Shaping a nanobody against a DUF2505 domain-containing protein

The starting design was a nanobody of 124 residues that sat across a helix and a neighbouring strand and loop of its target, a DUF2505 domain-containing protein from Algiphilus. All structures and outcomes here were computed, and none was measured.

The target sequence: MKHSMQSRYPASKAVVLRMFADRAFHERKLTHMGIESFEVLEHSAEDGRFRIKVARDVPVNLPGLKKASGSSRVVHTEDWDLEAGTAAISAEPKGMPLEMWCDARIVDDGDDACVVHYDWEIKASVPVVGRKLEKFVASDMESRAADEVKAGCRFLDDYR

The starting nanobody, numbered sequentially: QVQLQQSGGGLVQAGGSLRLSCAASGRGFEGKNMGWFRQAPGKEREFVGGITALDGSTTYADSVRGRFTISRDDAKATVYLQMNSLKPEDTAVYYCATISFYLPVTEERYYKIWGQGTQVTVSS

CDR1 lay along the helix, meeting the target's Phe136, Ser139 and Ser143. From CDR2, Leu54 rested on the target's Lys132 and Phe136. In CDR3, Ser100 hydrogen-bonded to the target's Asp140, Phe101 nestled among its Leu62, Leu133, Phe136 and Val137, and Tyr102 paired backbones with its Asn61. Later CDR3 residues gathered around the target's Pro59.

The first design combined R27K in CDR1 with L103I in CDR3, and it ranked higher. Position 27 had no lasting target contact either way, and Ile103 touched the target's Pro59 just as leucine had. The binder's Pro104 and Glu107 gained contacts on that strand, so the loop may have settled differently, but neither replacement could be credited alone. Both entered the baseline, the best design so far.

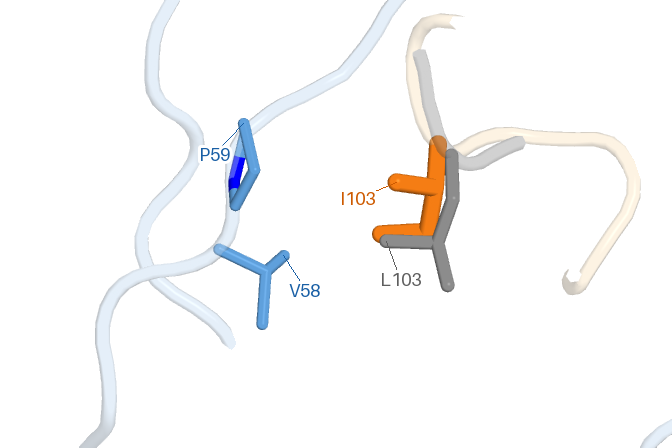
L103I beside the target's Val58 and Pro59, with the old side chain gray, the new one orange and target residues blue. Only one of the repeated predictions is pictured each time, with dashes for its possible hydrogen bonds; the description keeps to bonds found in a majority of the models.

T52I with Y110I ranked far lower. The binder's Thr52 had rested on the target's Pro63, and Tyr110 on Pro59. Isoleucine removed a hydroxyl at one site and an aromatic ring at the other, but no reliable pose emerged to show which mattered.

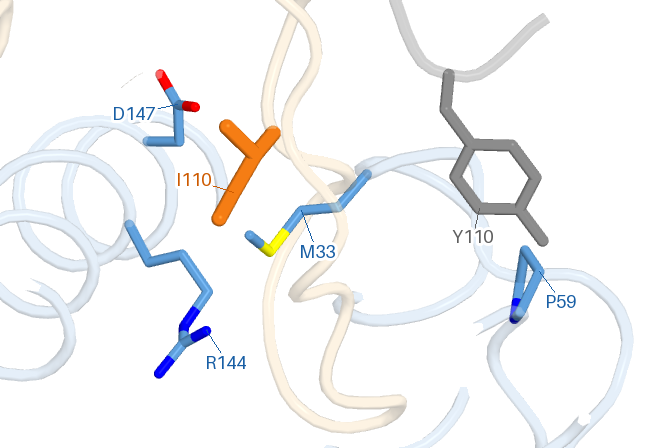
Y110I laid onto the baseline pose, near the target's Met33, Pro59, Arg144 and Asp147.

Y102E and Y110A, both in CDR3, were predicted to weaken binding greatly, and the complex could not be placed with confidence. Besides its backbone pairing, Tyr102 had touched the target's Val60 and hydrogen-bonded to Arg144. Losing two rings probably stripped much of the cover from the target's nonpolar strand.

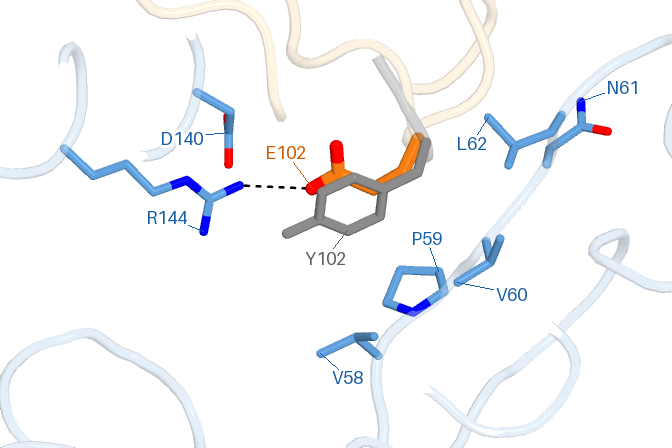
Y102E with the target's Val58 through Leu62, Asp140 and Arg144.

A design carrying G31R and E107I ranked lower. Arg31 leaned on the target's Phe136 and Ser139, where glycine had only grazed Phe136, and Ile107 kept glutamate's contact with Pro59. However, the binder's Glu30 lost its backbone hydrogen bond to the target's Ser139. The larger residue may have disturbed CDR1, though the effect of E107I could not be separated.

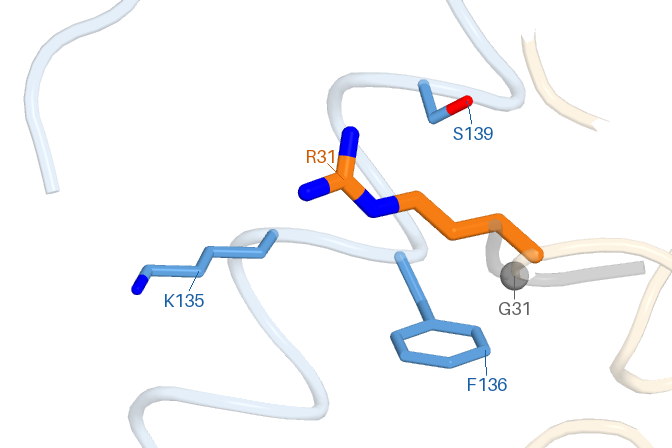
G31R near the target's Lys135, Phe136 and Ser139.

Pairing L54V with Y102F was predicted to weaken binding. Both backbone hydrogen bonds survived, but the shorter valine no longer packed against the target's Pro63 and Lys132. Phe102 traded the target's Val60 for Leu62 and, having no hydroxyl, lost the bond to Arg144. Either loss might explain the result.

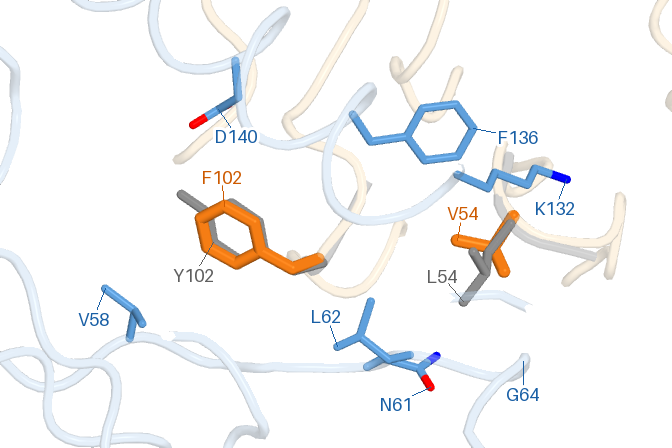
Y102F and L54V among target residues including Asn61, Leu62, Lys132 and Phe136.

L54W, on its own, was predicted to strengthen binding. Tryptophan gave up leucine's contact with the target's Pro63, kept Lys132 and Phe136, and reached Leu62, Leu65, Val129 and Leu133. Its broad ring apparently filled a hydrophobic hollow between helix and loop that leucine had only entered. The backbones of the binder's Gly28 and Gly31 also gained hydrogen bonds to the target's Ser139. Trp54 joined the baseline.

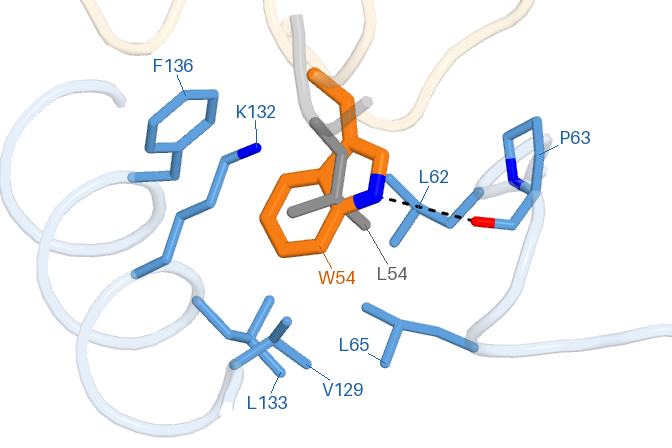
L54W with the target's Leu62, Pro63, Leu65, Val129, Lys132, Leu133 and Phe136.

With G28I, the ranking hardly moved. Isoleucine merely brushed the target's Ser143, and both of those new bonds to Ser139 disappeared, which suggested they contributed little. The baseline kept glycine.

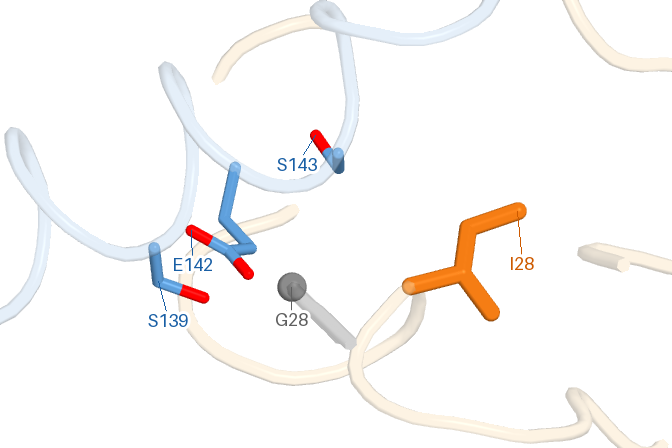
G28I beside the target's Ser139, Glu142 and Ser143.

F101P ranked far lower and gave no dependable pose. Phenylalanine had touched the target's Leu62, Leu133, Phe136, Val137 and Asp140. Proline cannot reach as far, and it constrains the backbone right beside Tyr102, so it probably both emptied the pocket and bent CDR3.

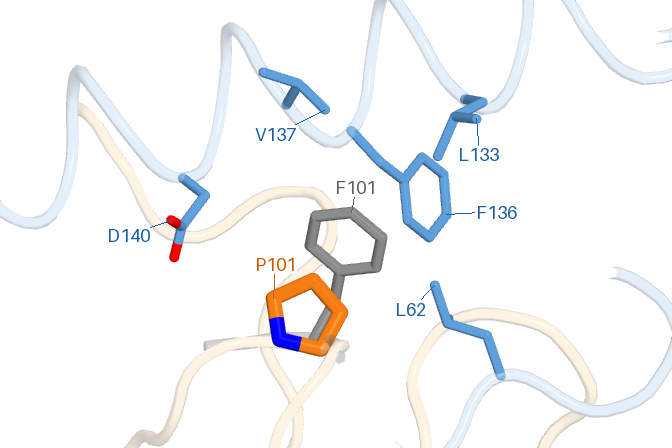
F101P laid onto the baseline pose, with the target's Leu62, Leu133, Phe136, Val137 and Asp140.

E30N together with W54G was predicted to weaken binding severely, leaving the pose uncertain. The binder's Glu30 had by now only skimmed the target's Phe136 and Ser139, whereas Trp54 had filled the hollow. Removing that ring was the likelier cause, although the pair was not separated.

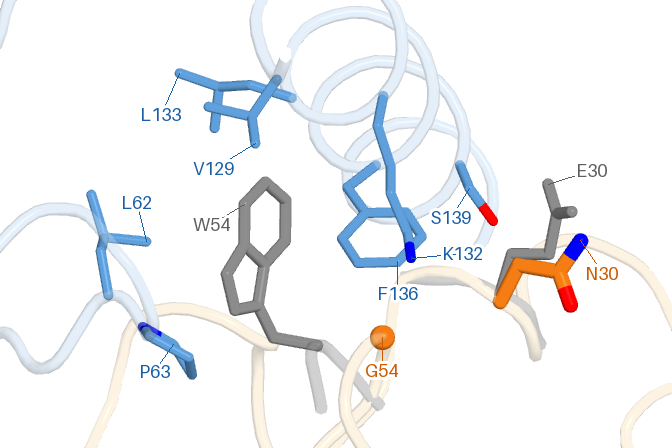
W54G and E30N with target residues including Leu62, Val129, Leu133, Phe136 and Ser139.

The combination of E30T and K112R ranked higher. Thr30 made firmer contact with the target's Phe136 than glutamate had. At the end of CDR3, Lys112 had hydrogen-bonded to the backbone of the target's Met33. Arginine bonded instead to the His32 backbone, lay against Met33 and formed a salt bridge with Asp147, as suits a broad, positively charged group with several hydrogen-bond donors. Either replacement could have helped, and both were carried forward.

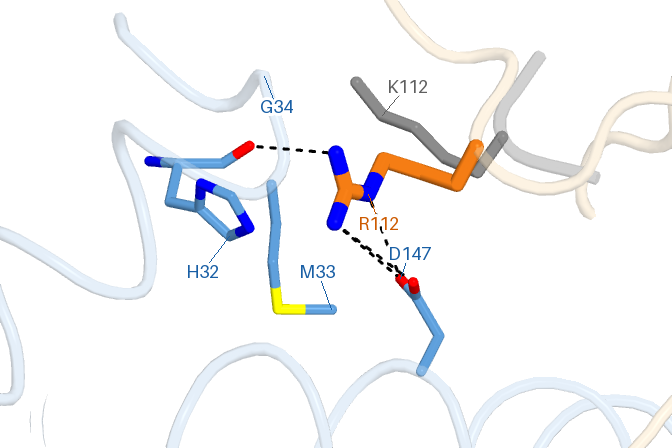
K112R near the target's His32, Met33, Gly34 and Asp147.

W54L with E107L ranked far below the baseline. Leu54 returned to the target's Pro63 and let go of Leu62, Leu65, Val129 and Leu133, while Leu107 touched Pro59 as glutamate had. Given the earlier effect of L54W alone, the vacated hollow probably explained at least part of the drop.

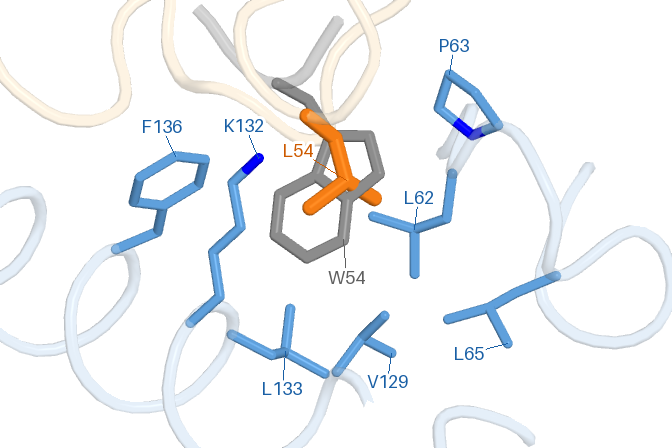
W54L with the target's Leu62, Pro63, Leu65, Val129, Lys132, Leu133 and Phe136.

For W54F and F101Y, the prediction was much weaker binding. Phe54 kept all of tryptophan's partners except the target's Leu62, and Tyr101 touched the same residues as phenylalanine, so the contacts hardly explained so large a fall. The smaller ring may have fitted loosely, or the added hydroxyl may have been unwelcome in a greasy pocket.

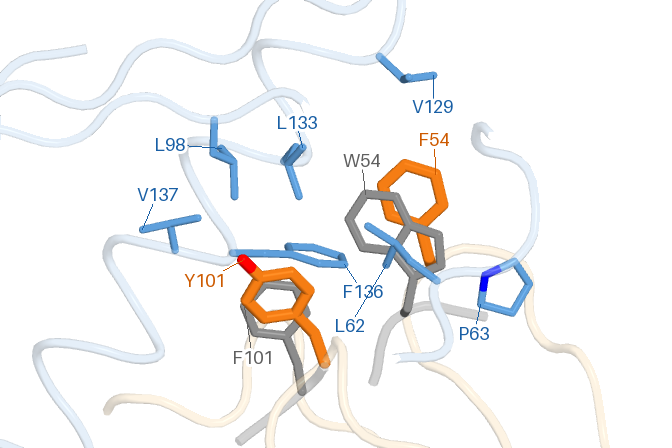
W54F and F101Y among target residues including Leu62, Val129, Leu133, Phe136 and Val137.

K27M and R112Y left the ranking essentially level. Met27 kept the contact lysine had by then made with the target's Glu142 and added Ser143. Tyr112 gave up the salt bridge and the bond to the target's His32, lying instead against Ser143, Arg144 and Asp147. New packing may have offset the lost polar interactions. The baseline stayed as it was.

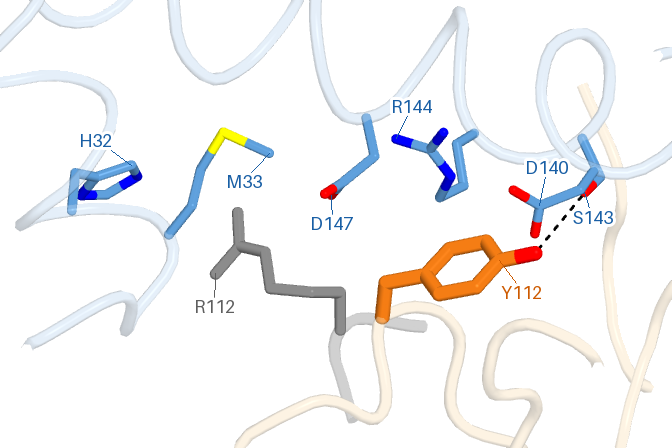
R112Y near the target's His32, Met33, Asp140, Ser143, Arg144 and Asp147.

The single replacement S100E was predicted to weaken binding sharply. Serine had hydrogen-bonded to the target's Asp140, and glutamate put a negative charge beside that same carboxylate. Repulsion and extra bulk were the likely causes.

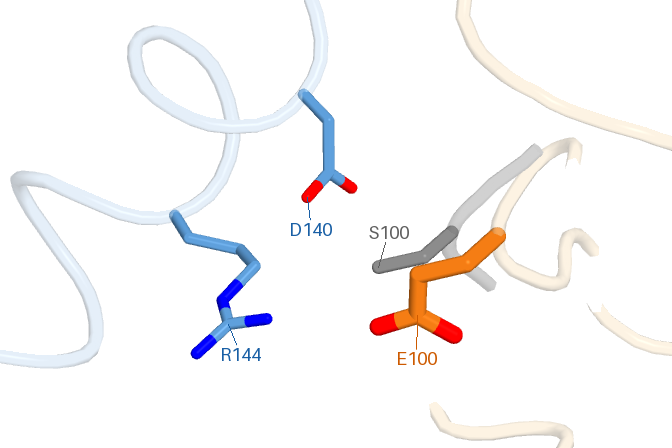
S100E with the target's Asp140 and Arg144.

S100T also ranked lower, though by less. Threonine kept the hydrogen bond to the target's Asp140, but the binder's Val2 and Lys32 lost their packing against the target's Ser143, as they had with glutamate. Even one extra methyl group seemed to disturb the fit.

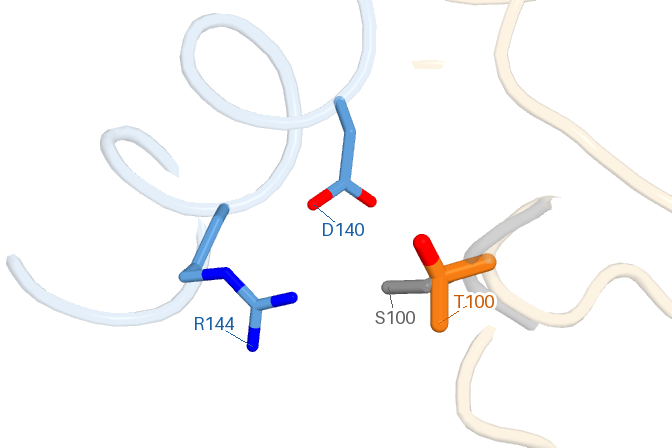
S100T with the target's Asp140 and Arg144.

The best design overall carried R27K, E30T, L54W, L103I and K112R. It ranked far higher than the start, and its interface was predicted with confidence.

Its sequence: QVQLQQSGGGLVQAGGSLRLSCAASGKGFTGKNMGWFRQAPGKEREFVGGITAWDGSTTYADSVRGRFTISRDDAKATVYLQMNSLKPEDTAVYYCATISFYIPVTEERYYRIWGQGTQVTVSS

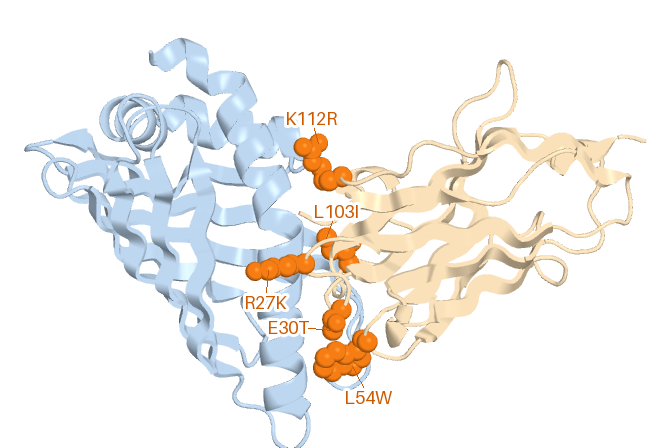
The final complex, with the target pale blue, the binder pale orange and side chains that differ from the start as orange spheres.

The predictions favored, above all, large hydrophobic rings between the target's helix and its Leu62 loop: tryptophan at binder position 54 and phenylalanine at 101. Beside them, they favored a small serine at 100, hydrogen-bonded to the target's Asp140. Tyrosines at 102 and 110 along the target's strand looked worth keeping, though they were only changed in pairs of replacements. The edges were more forgiving, with position 28 accepting isoleucine, and 112 accommodating arginine or, alongside Met27, tyrosine near the target's Asp147. The predictions argued against shrinking position 54, putting proline at 101, and adding bulk or negative charge at 100.